# A minibinder at the tryptophan site of a yippee-like protein

A tryptophan sits in a helical stretch of Protein yippee-like from campanulids, with a glutamate and a tyrosine close by. Its broad indole ring was the centerpiece of the site for a 67-residue, three-helix minibinder, which a script varied by one or two substitutions at a time. Nothing was measured at the bench: all structures and effects on binding here were computed.

Target sequence: MEDKDLIRSRVYCCFKCRNVIALHDDIVNKYFLAGNEGRAFLISRLINIVEGPASDRHLTTGVHFVKDVFCSDCREYLGWKYKKVYQEWQKYKETKFAISKRKICKLVDAPNHL

Starting binder: NQEEEERVILKDNAFVAKQLRTIKQLREYVQYLVRLSKRLKFKSKKNQRKFDRIIKRLKKELKRLEQ

The two are predicted to dock like this:
Amino acid sequence: MEDKDLIRSRVYCCFKCRNVIALHDDIVNKYFLAGNEGRAFLISRLINIVEGPASDRHLTTGVHFVKDVFCSDCREYLGWKYKKVYQEWQKYKETKFAISKRKICKLVDAPNHL
Amino acid sequence: NQEEEERVILKDNAFVAKQLRTIKQLREYVQYLVRLSKRLKFKSKKNQRKFDRIIKRLKKELKRLEQ
Repeated sequence: MEDKDLIRSRVYCCFKCRNVIALHDDIVNKYFLAGNEGRAFLISRLINIVEGPASDRHLTTGVHFVKDVFCSDCREYLGWKYKKVYQEWQKYKETKFAISKRKICKLVDAPNHL
Repeated sequence: NQEEEERVILKDNAFVAKQLRTIKQLREYVQYLVRLSKRLKFKSKKNQRKFDRIIKRLKKELKRLEQ
């Protein structure tokens, strides 16, 4: 028996169905503000998701070209993917995901899972 | 809680500052922060001073690079 549980350490799942969505190491900014959605994670890579069509959306930092992102298992809305930003200082967001902090939780913090 | 929200704002802005690579990006970000500072008032004086310090540092850096 290896210490793989400590190495697997930080997994985030959909708060509703506990489908695995992200790894801690892929979180780029834990303190991201996602416009009207409030507190979010900026994440470089997600798994087990489906993406909606891309469209321009008015956010508090301006217009962004985004795709909505849903849990692949339960279809819960999680956040969006930045396809294109229109201001140079925001280029770091492109290709990344803004995921609402209330929509995912650590696997270890899931109430029905030890 | 407003003080925790203020900390999130400060940490996000510190992260963004680290992502800037060009004078144009820095200039645009400084302009954004100046506009934000006119709308956003921190309840915590400590957090307000931290925010003002970020803006001051970036303005100084921009001035140096535009020479």

In the starting model, binder residues V16, L20, Q25, E28, Y29 and Y32 gathered around that tryptophan, target W89. The binder's first helix also ran past target Y92, a loop bearing V28, N29 and Y31, and the strand residues L33 and R39. Each mutant was made from, and compared with, the current lead, meaning the best design up to that point.

## Helix 1 along the target's loop and strands

The first mutant combined I9V and F15L, and it ranked far lower than the starting design. Both positions lay in helix 1, where I9 had rested on target L33 and F15 on target V28, N29 and Y92. The mutant could not be placed reliably on the target. Both substitutions shrank a hydrophobic side chain, which may have loosened the fit, but their effects could not be separated.

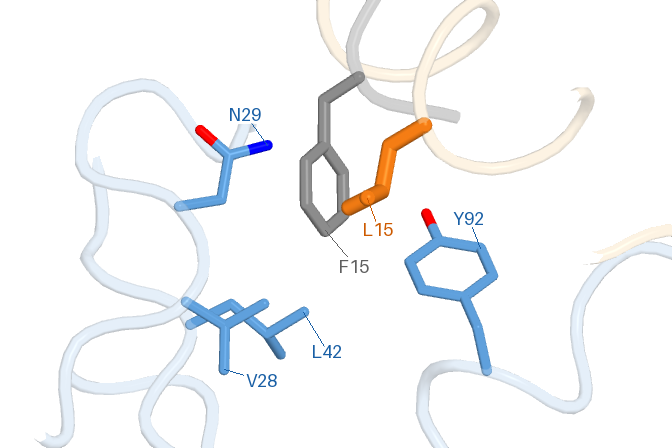
Binder substitution F15L beside target V28, N29, L42 and Y92, with the old side chain in gray, the new one in orange and target residues in blue. Here and below, any dashes link polar atoms that lie close in one sampled model; some don't hold up in repeat predictions, and the text doesn't count them.

K18R, also in helix 1, left the ranking about the same. Neither the lysine nor the arginine made lasting contact with the target, and the positive charge was preserved, so the interface probably had little to respond to. The starting design remained the current lead.

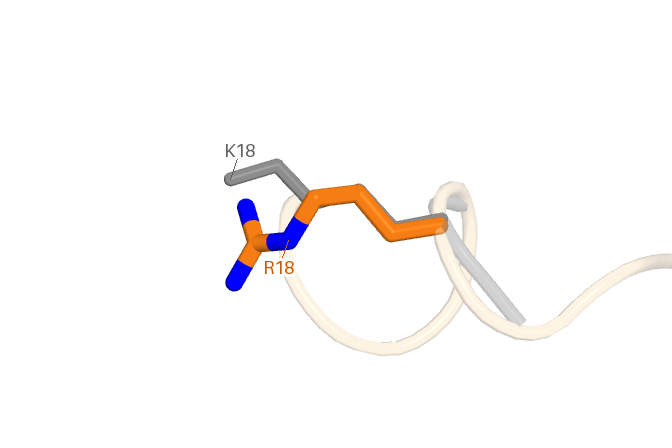
Binder substitution K18R, with no target residue near enough to draw.

With V8M and A16 replacing valine (V16A), the modelled interaction got stronger. Binder V8 had touched target Y31 and L33, and the longer, flexible methionine kept those partners while reaching target R39. Further along helix 1, alanine still met target W89 and Y92, as valine had. Binder D12 also picked up a contact with target F32.

Methionine may have covered more surface, and alanine may have let the helix settle closer to the aromatic rings, though this mutant could not divide the credit. Both substitutions were carried forward.

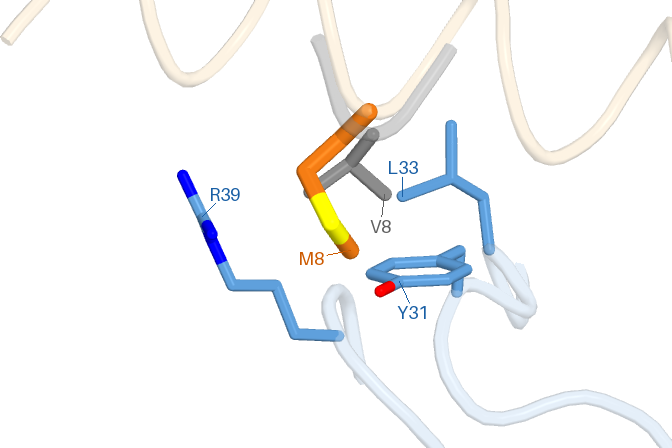
Binder substitution V8M with target Y31, L33 and R39.

F15Y ranked higher and joined the current lead. The tyrosine lay against target V28, N29 and Y92, just as the phenylalanine had, so the contacts alone did not explain the gain. A ring tipped with a hydroxyl may suit this mix of polar and nonpolar neighbors, although no new hydrogen bond was seen.

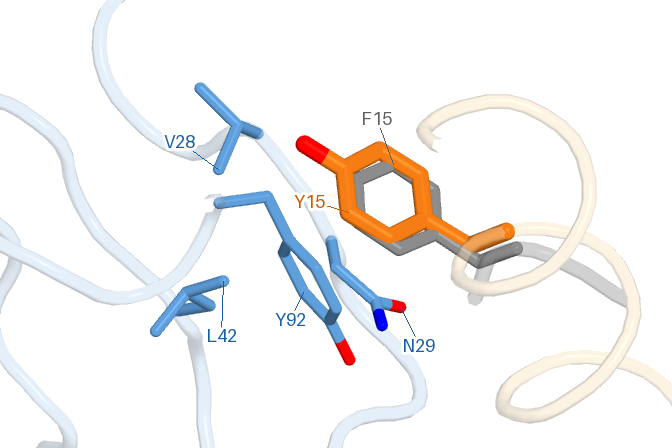
Binder substitution F15Y among target V28, N29, L42 and Y92.

## Around target W89 and Y92

In helix 2, Y29F was computed to be favorable. The binder's ring leaned on target W89 both before and after, leaving the reason open. One possibility is that the hydroxyl had been shielded from water beside the indole without a good partner, a cost that phenylalanine would avoid. The current lead now carried V8M, F15Y, V16A and Y29F.

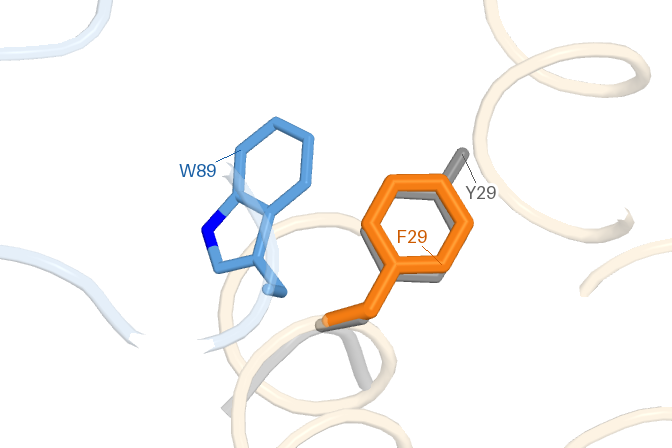
Binder substitution Y29F next to target W89.

Pairing R7E with Y15F weakened the modelled interaction, and neither was kept. Binder position 7 had no persistent target partner with either charge. The restored phenylalanine still met target V28, N29 and Y92, but binder D12 lost touch with target Y31. The result agreed with the earlier preference for tyrosine at position 15, although the charge reversal could have contributed.

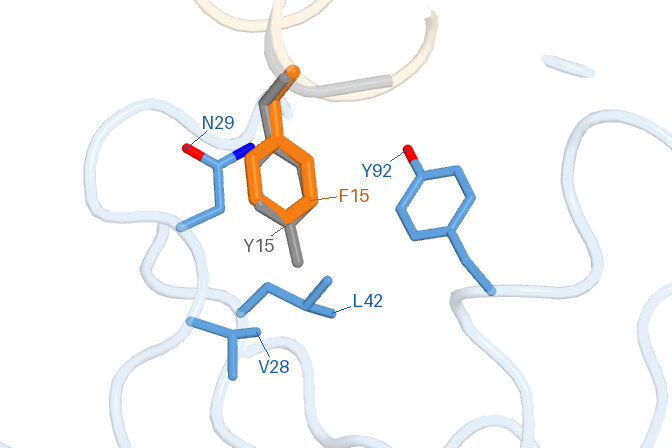
Binder substitution Y15F with target V28, N29, L42 and Y92.

The mutant carrying I9V and L20Y ranked far lower and was dropped. Valine still reached target L33. In the loop after helix 1, however, L20 had lain against target W89, and the tyrosine found no stable contact. Helix 2 also lost the hydrogen bonds from binder Q25 to the backbone of target E88 and from binder E28 to the backbone of target W89. The bulkier ring may have disturbed this corner, but I9V was never tested alone and could have shared the blame.

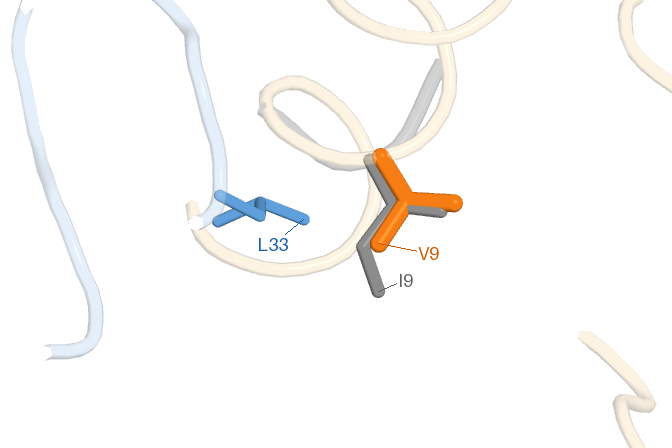
Binder substitution I9V beside target L33.

A16V, a return to the starting residue, was computed to be strongly unfavorable. Alanine had sat against target W89 and Y92, whereas the valine mutant had no dependable position on the target. Valine branches close to the backbone and favors helices less, so crowding or a less stable helix could have been responsible. The starting design had accommodated valine, which suggests that the other substitutions had changed what this position could accept. Alanine stayed.

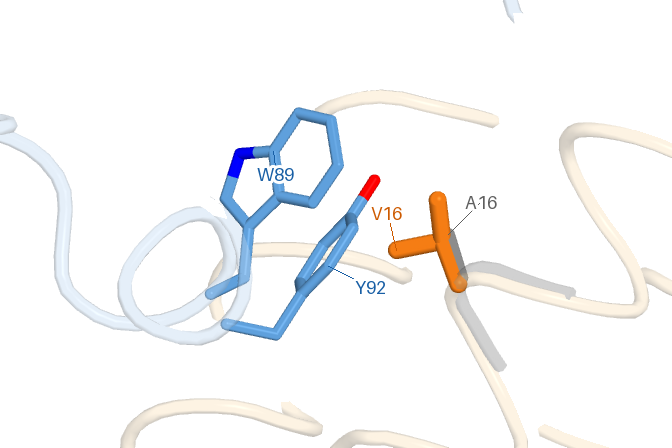
Binder substitution A16V, overlaid on the earlier design's pose, with target W89 and Y92.

## Near target E88 and away from the interface

K43V ranked far below the current lead and was discarded. This lysine, in the loop between binder helices 2 and 3, had made no sustained contact with the target, yet the mutant's placement became uncertain. The contacts offered no explanation. Perhaps a branched, hydrophobic residue suited the loop poorly and affected the binder's own fold.

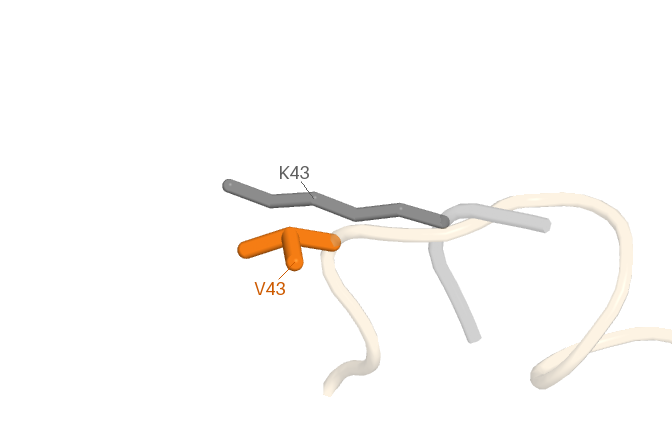
Binder substitution K43V, with no target residue within drawing range.

The modelled interaction got much weaker with K24R, so the lysine was retained. From helix 2, K24 had lain alongside target E88, while the arginine mutant yielded no trustworthy complex. Both side chains are positive, which suggests that size or shape mattered. Arginine's wide, flat tip may have fitted less easily than lysine's slim one.

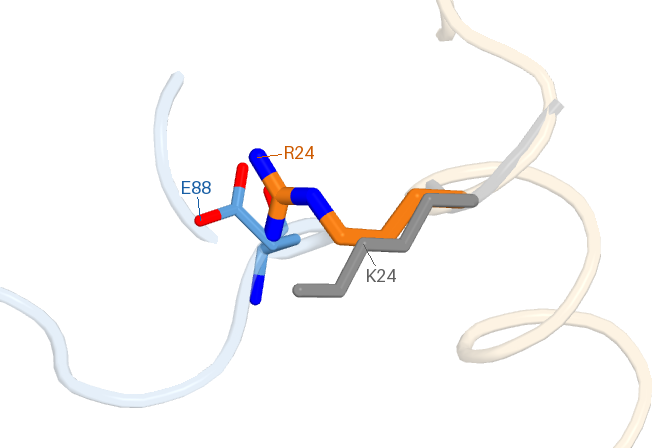
Binder substitution K24R, placed on the earlier design's pose, beside target E88.

I54L, in helix 3, was computed to be roughly neutral and was not adopted. Neither residue engaged the target consistently. Leucine matches isoleucine in size and is similarly hydrophobic, so it presumably filled much the same role within the binder.

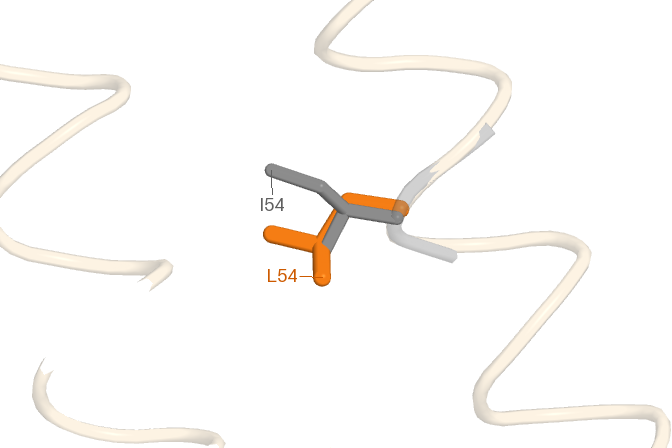
Binder substitution I54L, with no target residue close enough to appear.

## The binding face of helix 1

K11R made no appreciable difference to the ranking. Binder K11 had rested against target Y31, and arginine kept that contact while adding a hydrogen bond to the same tyrosine. Such a bond can merely replace one made with water, which might explain why it brought no predicted benefit. The current lead kept its lysine.

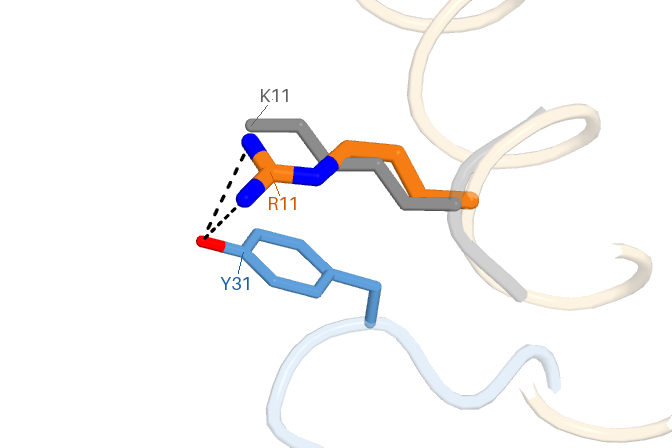
Binder substitution K11R next to target Y31.

Together, E5H and A16L were computed to be highly unfavorable and were set aside. Binder E5 had only grazed target R39, while A16 had been tucked against target W89 and Y92. No reliable arrangement emerged for the mutant. Given the A16V result, crowding by leucine was a plausible cause, though the histidine's part was not isolated.

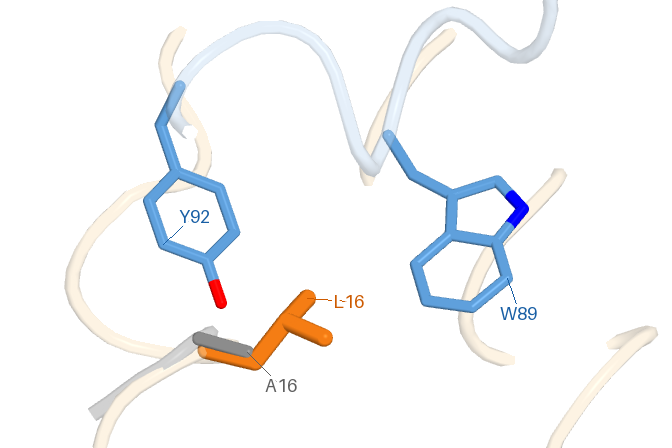
Binder substitution A16L with target W89 and Y92.

D12N with L20Q ranked far lower, leaving the current lead in place. Binder D12 had formed a hydrogen bond to target N29 and lain against target Y31, F32 and L33, while L20 had touched target W89. The mutant's position was too uncertain to read new contacts. It had lost a charge at one patch and traded a hydrophobic side chain for a polar one at the other, and either change could have hurt.

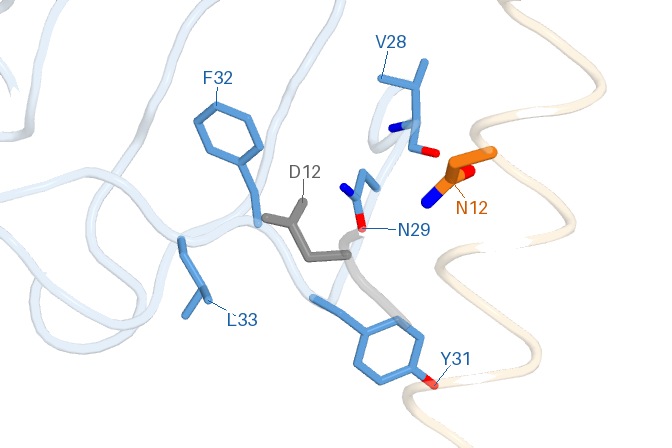
Binder substitution D12N, superimposed on the earlier design's pose, with target V28, N29, Y31, F32 and L33.

Q19W made the modelled interaction much weaker and was not kept. Near the end of helix 1, glutamine had rested on target Y92, but with tryptophan the binder had no well-defined place on the target. Aromatic rings often pair well, yet there may have been too little room here for a large, rigid indole.

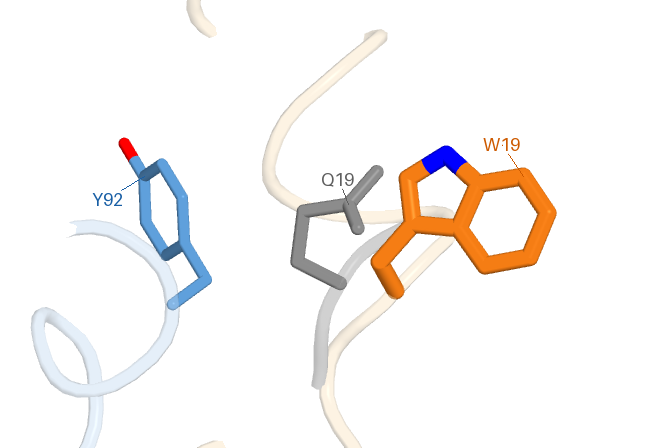
Binder substitution Q19W, overlaid on the earlier design's pose, beside target Y92.

## Facing target N29, Y31 and R39

K11L ranked about level with the current lead and was not taken forward. Leucine touched target Y31 as lysine had, although binder D12 lost its own contact with that ring. Lysine, arginine and leucine all offer a stretch of hydrocarbon, which may have been all that this contact required.

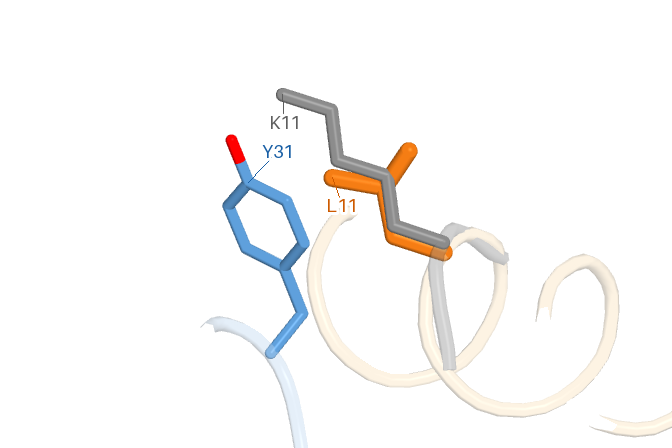
Binder substitution K11L beside target Y31.

After E5Q, the modelled interaction was essentially unchanged, and glutamate stayed. Both side chains, near the start of helix 1, only brushed target R39, so the negative charge apparently contributed little. The contact between binder D12 and target Y31 disappeared again, suggesting that it could be lost without much cost.

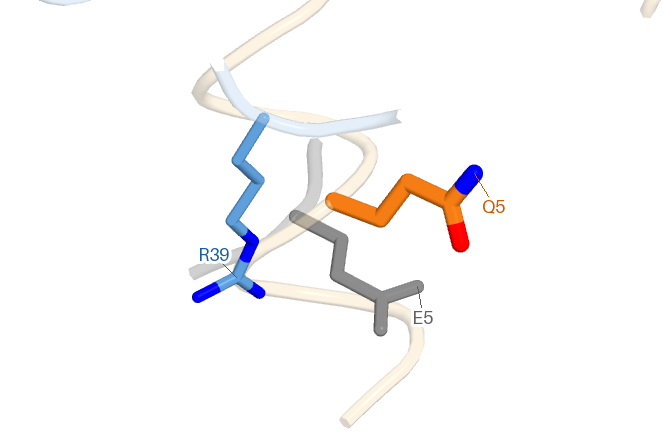
Binder substitution E5Q near target R39.

Combining D12N and Y15F gave a mutant that ranked lower and was dropped. Asparagine preserved the hydrogen bond to target N29 and the contact with target L33, but no longer met target Y31 or F32. Phenylalanine kept the tyrosine's partners, target V28, N29 and Y92. The missing hydroxyl and the missing charge could each have played a part.

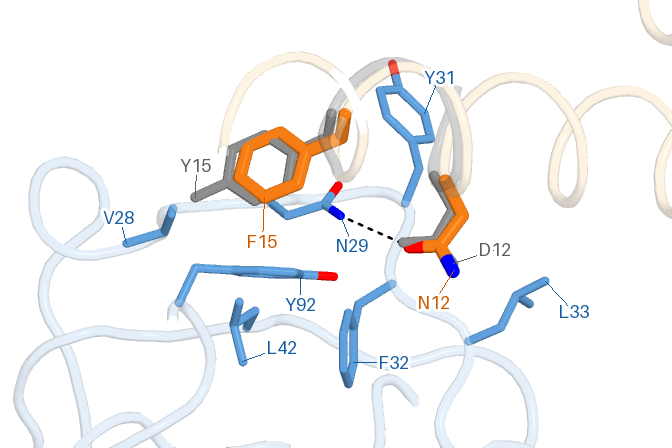
Binder substitutions D12N and Y15F with target V28, N29, Y31, F32, L33, L42 and Y92.

On its own, D12N was computed to be unfavorable, so aspartate was retained. Asparagine still formed a hydrogen bond to target N29 and touched target Y31 and F32, but the contact with target L33 was gone. Since the two side chains have nearly the same shape, aspartate's charge or its pattern of hydrogen-bond acceptors may have been the advantage. The drop was milder than for D12N with L20Q, which suggests that losing the leucine had added to that mutant's decline.

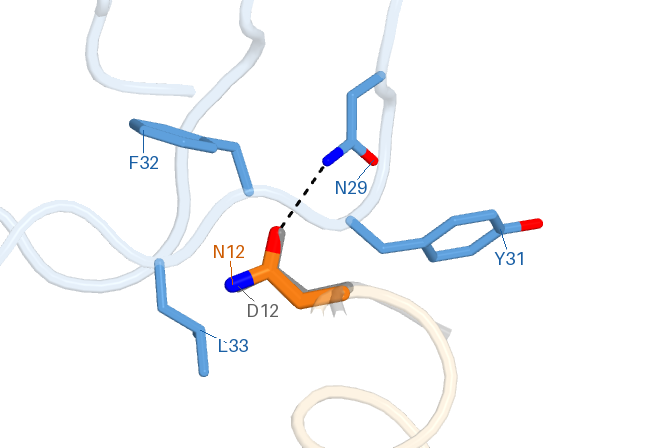
Binder substitution D12N among target N29, Y31, F32 and L33.

## The interface as a whole

The best design overall carried V8M, F15Y, V16A and Y29F. It ranked far higher than the starting binder, and its interface was predicted with confidence.

Final binder: NQEEEERMILKDNAYAAKQLRTIKQLREFVQYLVRLSKRLKFKSKKNQRKFDRIIKRLKKELKRLEQ

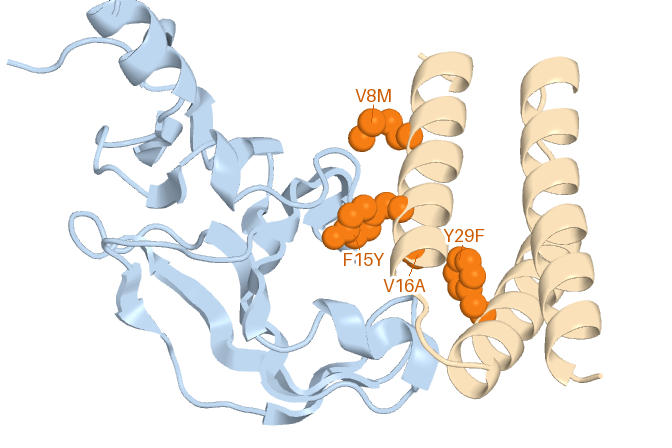
The whole final complex, with the target in pale blue, the binder in pale orange and the side chains that differ from the start as orange spheres.

The predictions favored a close, largely hydrophobic cradle for target W89, built from a small alanine at binder position 16, leucine at 20 and phenylalanine rather than tyrosine at 29. Binder Y32 also touched the tryptophan, while Q25 and E28 formed hydrogen bonds to the nearby target backbone, though these three were never varied. Beside target E88, lysine at binder position 24 was strongly preferred to arginine.

Along helix 1, they favored tyrosine at 15 against target V28, N29 and Y92, and aspartate at 12 bonded to target N29. Methionine at 8, which met target Y31 and R39 in the final model, and isoleucine at 9, on target L33, belonged to the favored combination, but neither was tested alone. Binder position 11 accepted lysine, arginine or leucine, and positions 5, 18 and 54 tolerated conservative substitutions.

The predictions argued against removing the charge at binder position 12, replacing the leucine at 20 with glutamine or tyrosine, or putting valine in the loop at 43. They also disfavored extra bulk at binder positions 16 and 19, where the target's aromatic rings appeared to leave little room.